The target is uL16, a protein of the large ribosomal subunit. Its binding site spans one face of a helix, the neighboring strands and the loops beside them, and mixes exposed aromatic rings with charged side chains.

Target sequence: MALMPKRVKHRKSQRGRIKGNATRGNTVVFGDYGIQSLDAGWIKATTIEAGRIAAQQYVRGQGKLYIRIFPDKSVTSTPLETRMGKGKGEPDFWAAVVKPGTILYELSGVTEQQAKVCFARLASKMPVKVRFVERRSA

Starting minibinder, 88 residues: MEELLEEIREYAKKEGESEEVINIAMSEVEEFLKQEGVKDLPDEQLALNELVFRYAAKVEASPEDPYAKERREAFIVLHRFVKEKRSQ

Predicted starting complex, target first:
């Protein structure tokens, strides 16, 4: 046999438990204010994008929004039988894995009051509990 | 940012992607970088994070796009590039 005919693929992602607190990306660095996760969880890329759009509409280009997280996980669903073409491991969605302490977004160019109002809107969209935080002065 | 575009193109070629997929990926990055507010980001990684979130949402929302397969492949290679760059 020339080589193994195929690798037995594990399920695309095993849903491991998220352990520990964030050790990186747990402080506000780029903006003046941030929204910090209190829970471990997965946040869909579409959820983060919806939050970005809402925040951008609120600050209307006067403030600057920073997204600190990255959607490392691909989550695949059962392949649809109606697809006739070859789907290349069709992921259902992508998600960022967050730990307690992870900063999700930061804002600059706005007042503290404006940041609190903006982040309250973002909090209602997030699947994890969050809190308002400030950049600590050096 | 022209250096970033060249880096992405070379990465995608190295990964064996077709010219069509590479061109779609490059077009998406170029259009993203032209958007207001993106050029002012203080960190290349912040820009790449935002690109990935926007593109993921676009790919997930376009099931009837005649180029949907190629867009997913372009997104997958971009996602891998950014993920590897983050770990450096």
């Amino acid at each position: 046999m020339a080589l193994m005919p195929k690798r037995v693929k594990h399920r695309k992602s095993q849903r491991g438990r998220i352990k520990g607190n964030a050790t990186r990306g747990n402080t506000v660095v780029f903006g003046d204010y941030g929204i910090q996760s209190l829970d471990a969880g997965w946040i869909k890329a579409t959820t983060i994008e919806a939050g970005r759009i809402a925040a951008q509409q609120y600050v209307r280009g006067q403030g600057k929004l920073y997204i600190r997280i990255f959607p490392d996980k691909s989550v695949t669903s059962t392949p649809l039988e109606t697809r006739m073409g070859k789907g290349k491991g069709e992921p259902d969605f992508w998600a960022a894995v967050v730990k307690p302490g992870t900063i999700l977004y930061e804002l600059s160019g706005v007042t503290e009051q404006q940041a609190k109002v903006c982040f309250a809107r973002l909090a209602s969209k997030m699947p994890v509990k969050v809190r308002f935080v400030e950049r600590r002065s050096a | 940012m022209e250096e970033l575009l060249e880096e992405i193109r070379e990465y995608a070629k190295k990964e064996g992607e077709s010219e069509e997929v590479i061109n779609i990926a490059m077009s998406e990055v170029e259009e993203f970088l032209k958007q207001e507010g993106v050029k002012d980001l203080p960190d290349e990684q912040l820009a790449l994070n935002e690109l990935v979130f926007r593109y993921a949402a676009k790919v997930e929302a376009s099931p009837e796009d005649p180029y949907a397969k190629e867009r997913r492949e372009a997104f997958i290679v971009l996602h891998r590039f950014v993920k590897e760059k983050r770990s450096q």

The binder meets this site with its third and fourth helices and the loop leading into the third. Below, target residues are labeled as such, and all others belong to the binder. All structures and shifts in binding are computational predictions that have not been checked by experiment. Each round alters the baseline, the best design so far.

Round 1 swaps Val52 to Leu and Glu73 to Ile, and predicted affinity is about the same. On helix 3, Leu52 lies against target Phe70 and Pro71 just as valine does, so its extra carbon reaches no new partner. Position 73, on helix 4, makes no lasting contact in either form. Neither swap is kept.

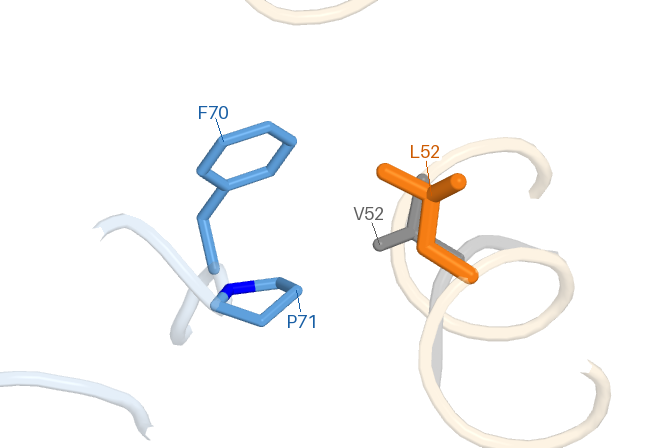
Val52 to Leu beside target Phe70 and Pro71, with the old side chain gray, the new one orange and target residues blue. Dashes in these pictures mark polar contacts in a single prediction; the text goes by what most predictions agree on, which may be fewer bonds.

In round 2, Glu60 to Thr with Phe75 to Trp is predicted to bind far worse. Glu60 on helix 3 touches target Thr46 and Phe93 and hydrogen-bonds to the backbone of target Trp94, a residue that Phe75 also meets from helix 4. The variant cannot be placed reliably. Threonine may lack the reach, or tryptophan may crowd the site.

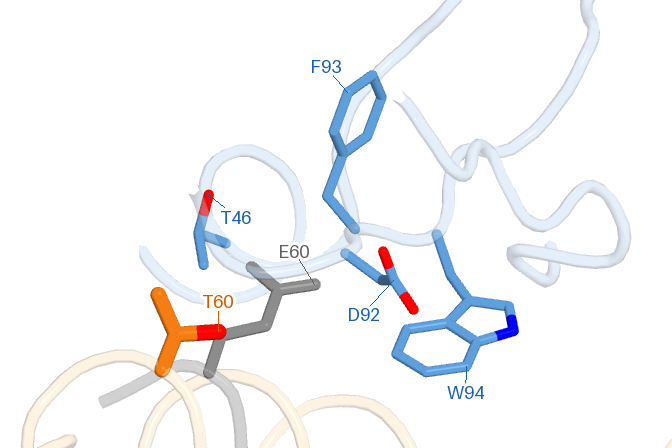
Glu60 to Thr, with target Thr46, Asp92, Phe93 and Trp94.

Round 3 pairs Arg54 to Leu with Ala57 to Glu and is computed to be unfavorable. On helix 3, Arg54 rests against target Glu49 and Arg52, and Ala57 against target Thr46 and Glu49. The new binding mode is uncertain, but removing a positive charge and adding a negative one beside target Glu49 could cause repulsion.

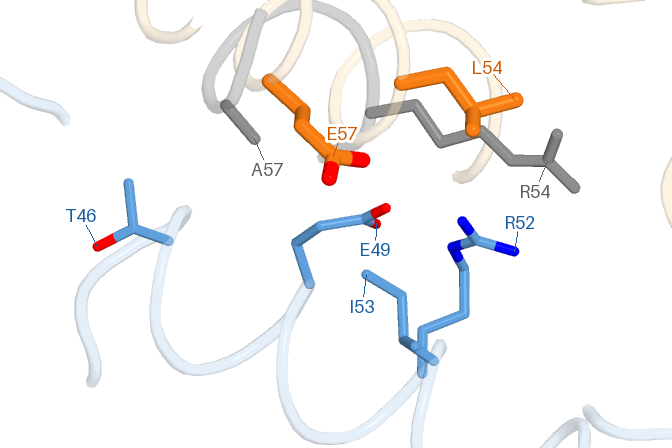
Ala57 to Glu and Arg54 to Leu, with target Thr46, Glu49, Arg52 and Ile53.

Asp43 to Ala is the sole swap of round 4, and predicted affinity is far lower. Asp43 contacts target Phe30 from the loop, and the variant has no well-defined placement. That contact hardly explains so large a loss. Aspartate often stabilizes the start of a helix and may do so here.

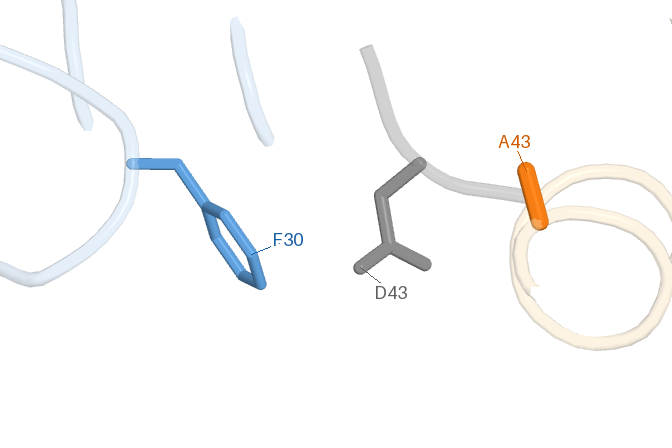
Asp43 to Ala, next to target Phe30.

With Pro42 to Leu and Ala57 to Leu, the round 5 design is predicted to bind much worse. Pro42 in the loop sits against target Phe30 and Tyr66, and the new contacts cannot be assigned with confidence. Losing proline may loosen the loop, or Leu57 may not fit against target Thr46 and Glu49.

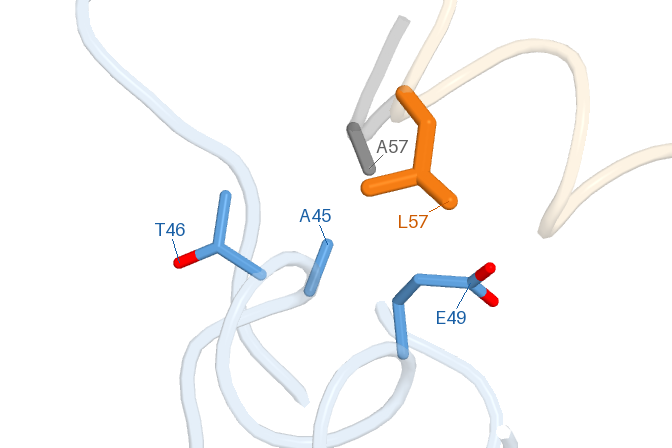
Ala57 to Leu, with target Ala45, Thr46 and Glu49.

Round 6 changes Lys83 to Arg, leaving predicted affinity essentially unchanged. The arginine on helix 4 keeps the contact with target Phe70 and adds a salt bridge to target Asp72. Surface salt bridges often yield little because water competes for both charges, which may apply here. The starting design remains the baseline.

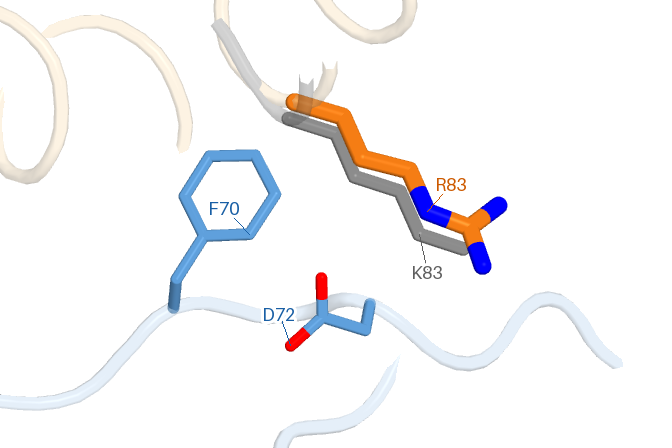
Lys83 to Arg, with target Phe70 and Asp72.

In round 7, Glu50 to Ala is computed to be favorable. Glu50 on helix 3 forms a salt bridge with target Arg52, whereas alanine only grazes target Glu49, Arg52 and Ile67. Meanwhile, binder Phe53 gains target Ala96, and binder Arg54 stops pressing on the like-charged target Arg52, though it stays near. A smaller side chain may let the helix settle enough to outweigh the lost bridge. This design becomes the baseline.

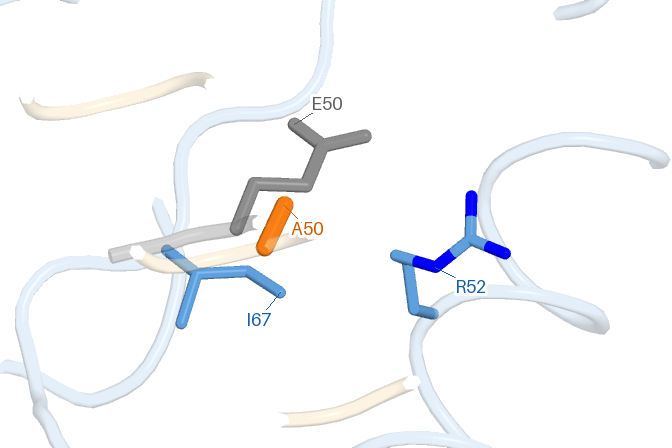
Glu50 to Ala, with target Arg52 and Ile67.

Round 8 combines Ala57 to Tyr with Arg86 to Leu, and predicted affinity is lower. Position 86 on helix 4 still touches target Phe70, but Tyr57 loses alanine's contacts and the binder shifts. Although His79 gains target Asp72, binder Leu46 leaves target Tyr66, and binder Phe53 leaves target Ala45 and Ala96. The tyrosine ring is plausibly too large to lie against the target helix.

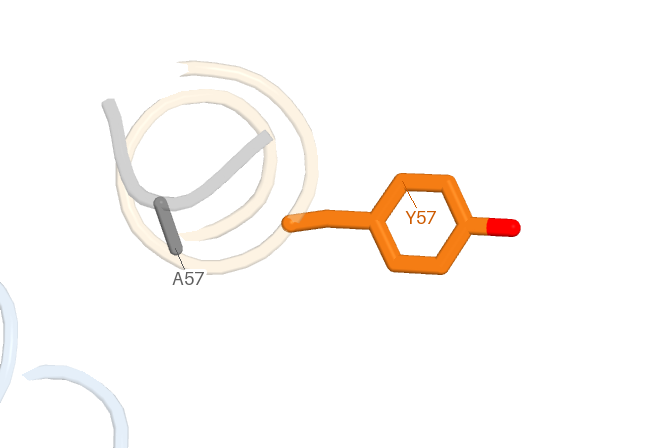
Ala57 to Tyr, with the old binder overlaid on the new pose and no target residue near enough to draw.

Phe53 to Leu and Lys69 to Asp, in round 9, are computed to be strongly unfavorable. From helix 3, Phe53 fills a hydrophobic patch made of target Ala45, Ile48, Ile67, Ile69, Phe70, Pro71 and Ala96. Binder Lys69, on helix 4, has no stable partner. No dependable complex emerges, and loss of the ring is the likelier cause, though the swaps are not separated.

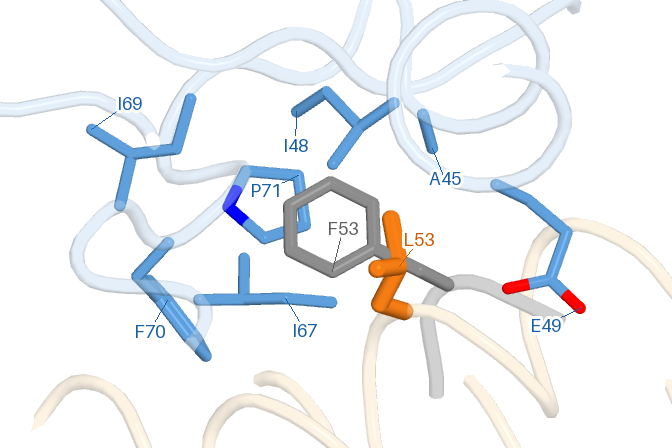
Phe53 to Leu, among target Ala45, Ile48, Ile67, Ile69, Phe70 and Pro71.

Round 10 makes Leu41 to Met and Arg54 to Ile, and the variant is predicted to bind worse. Leu41 in the loop leans on target Tyr66, which methionine only brushes. Ile54 touches target Glu49 and Arg52 without the charge repulsion, and binder His79 gains target Asp72. However, helix 3 loses contacts with target Pro71, Trp94 and Ala96, suggesting a poorer fit overall.

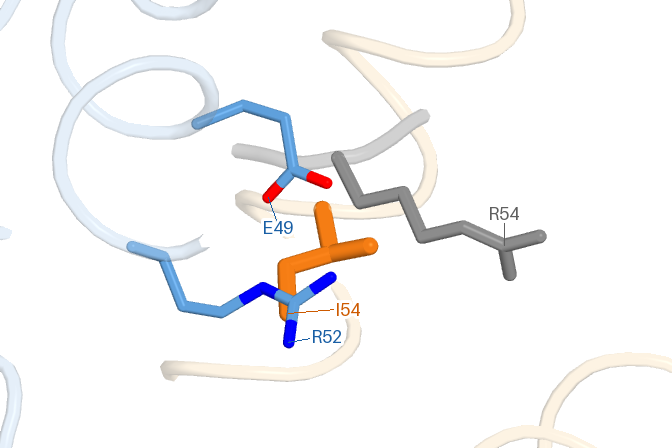
Arg54 to Ile, with target Glu49 and Arg52.

After Glu7 to Gln and Arg80 to Lys in round 11, predicted affinity is higher. Neither position, on helices 1 and 4 respectively, holds a contact with the target before or after. Target Trp94 gains binder Ile76 and loses binder Ala56, an exchange that does not explain the result. Both swaps enter the baseline.

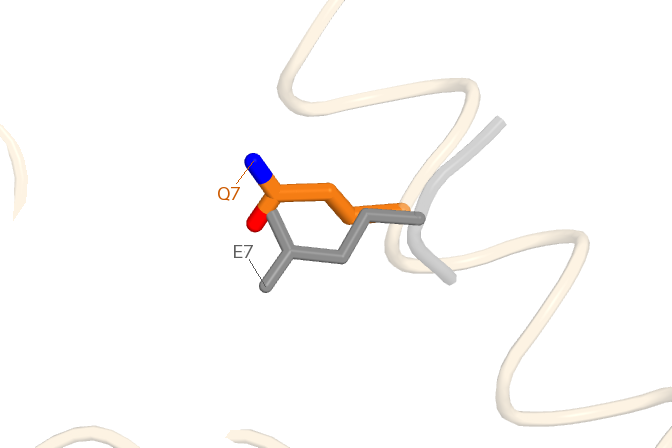
Glu7 to Gln, with no target residue within drawing range.

Round 12, Gly37 to Pro, is computed to be unfavorable. Either loop residue only skims target Gln56. Binder Asn49 gains a hydrogen bond to the backbone of target Ile69, but Phe32 on binder helix 2 loses target Arg52. Proline may forbid a loop shape that glycine allows.

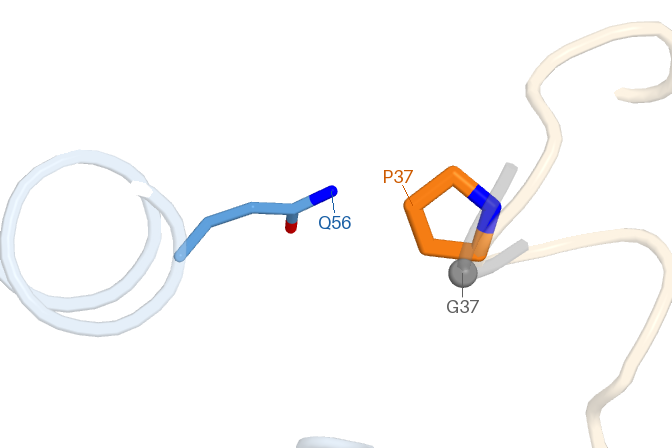
Gly37 to Pro, near target Gln56.

Glu73 to Asp follows in round 13 and is predicted to bind worse. In the current baseline, Glu73 forms a salt bridge with target Lys86, while aspartate, one carbon shorter, apparently cannot reach. Binder Phe32 and Ile76 also lose target Arg52 and Trp94, respectively. Isoleucine was tolerated here in round 1, when there was no steady bridge to lose.

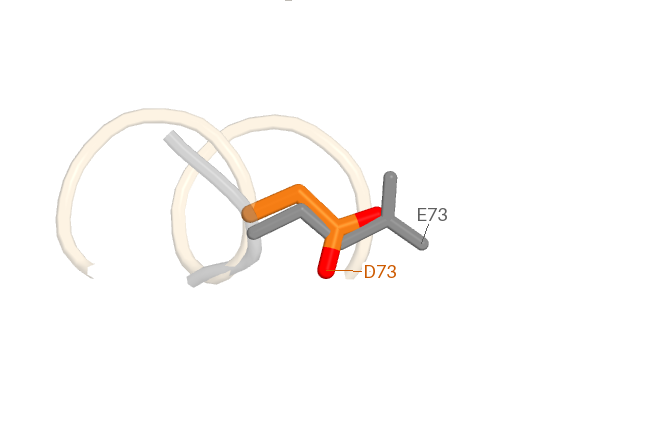
Glu73 to Asp, with the old binder overlaid on the new pose and no target residue close enough to show.

Round 14 joins Asp40 to Lys with Glu60 to Asp, and predicted affinity is much lower. Asp40 in the loop lightly touches target Lys64, and binder Glu60 lies against target Thr46. The variant's placement is unresolved. Lysine could repel target Lys64, while shortening position 60 echoes round 2.

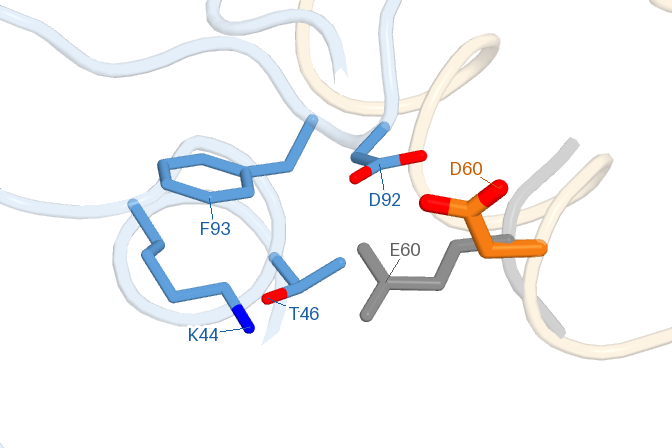
Glu60 to Asp, with the variant overlaid on the earlier pose beside target Lys44, Thr46, Asp92 and Phe93.

In round 15, Leu41 to Ala with Lys69 to Arg is computed to be unfavorable. Ala41 gives up target Tyr66, and binder Phe32 loses target Arg52. Position 69, previously without a partner, now brings its positive charge near target Arg83. Lost packing and repulsion could both contribute.

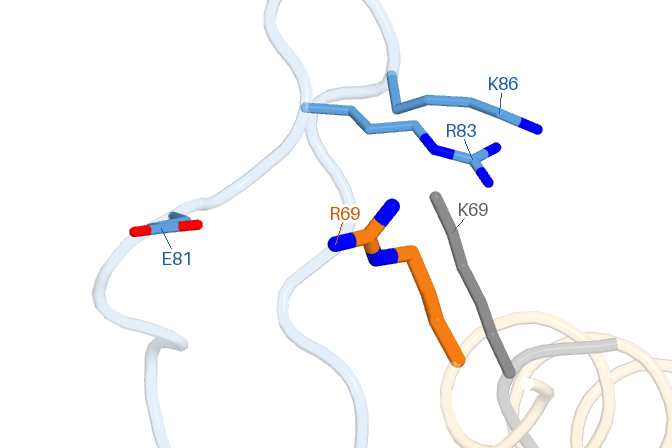
Lys69 to Arg, with target Glu81, Arg83 and Lys86.

Round 16 swaps Ala25 to Leu and Val52 to Ala, and the design is predicted to bind better. Ala52 retains valine's contacts with target Phe70 and Pro71, and binder Ala56 regains target Trp94. Position 25 on helix 2 stays out of the interface. Leucine may firm up the binder's fold, or alanine may allow a closer approach. Both are carried into the baseline.

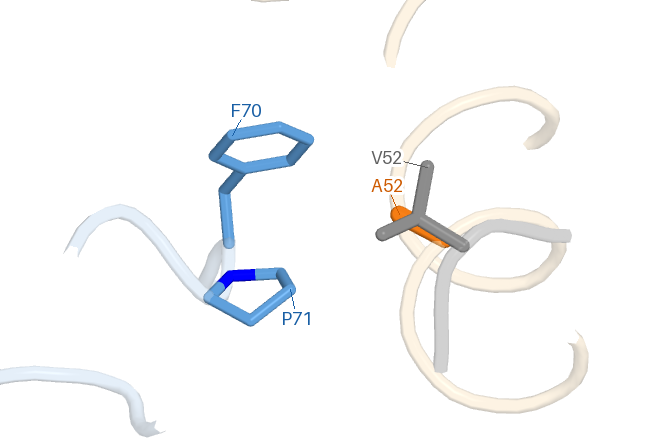
Val52 to Ala, with target Phe70 and Pro71.

For Leu46 to Ile and Ala50 to Phe in round 17, predicted affinity is far lower. On helix 3, Ile46 keeps target Phe30 but loses target Tyr66. Phe50 presses on target Arg52 and Ile67, which alanine scarcely reaches, yet binder Phe32, Ala52 and Phe53 lose target Arg52, Pro71 and Ala45, respectively. The ring may prop the helix away from the surface, consistent with round 7.

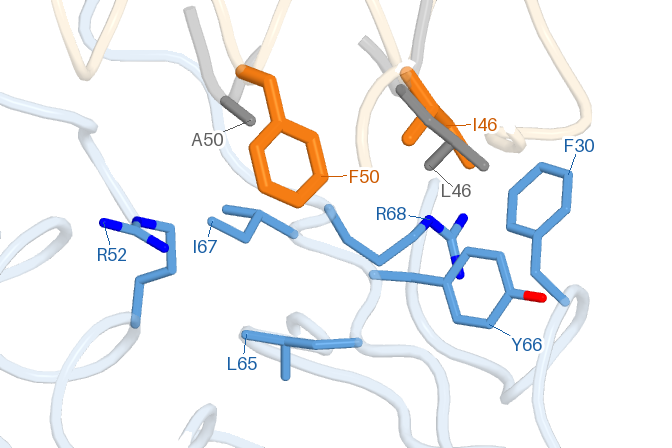
Leu46 to Ile and Ala50 to Phe, with target Phe30, Arg52, Tyr66 and Ile67.

The best design is that of round 16, which is predicted to bind far better than the start and has a confidently modeled interface. It carries Glu7 to Gln, Ala25 to Leu, Glu50 to Ala, Val52 to Ala and Arg80 to Lys.

Final sequence: MEELLEQIREYAKKEGESEEVINILMSEVEEFLKQEGVKDLPDEQLALNALAFRYAAKVEASPEDPYAKERREAFIVLHKFVKEKRSQ

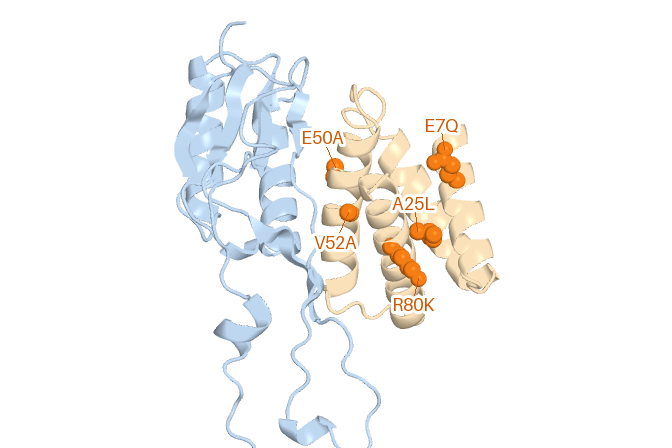
The final complex, with the target pale blue, the binder pale orange and side chains that differ from the start as orange spheres.

The predictions favor a binder that seats an aromatic ring, Phe53, in the hydrophobic patch around target Ile48, Ile67 and Ile69, with small side chains nearby at binder positions 50, 52 and 57. On one flank, Leu41, Pro42, Asp43 and Leu46 cover target Phe30 and Tyr66. On the other, Phe75, His79 and their helix 4 neighbors cover target Trp94 and Phe70. Binder Asn49 and His79 add hydrogen bonds to the target backbone.

The predictions also favor keeping glycine at binder position 37, aspartate at 43 and the full reach of glutamate at 60 and 73. They disfavor bulk at 50 or 57, smaller side chains at 41 or 53, and new charges beside like charges, although most of that evidence comes from paired swaps. On this target, close nonpolar fit appears to count for more than an extra salt bridge.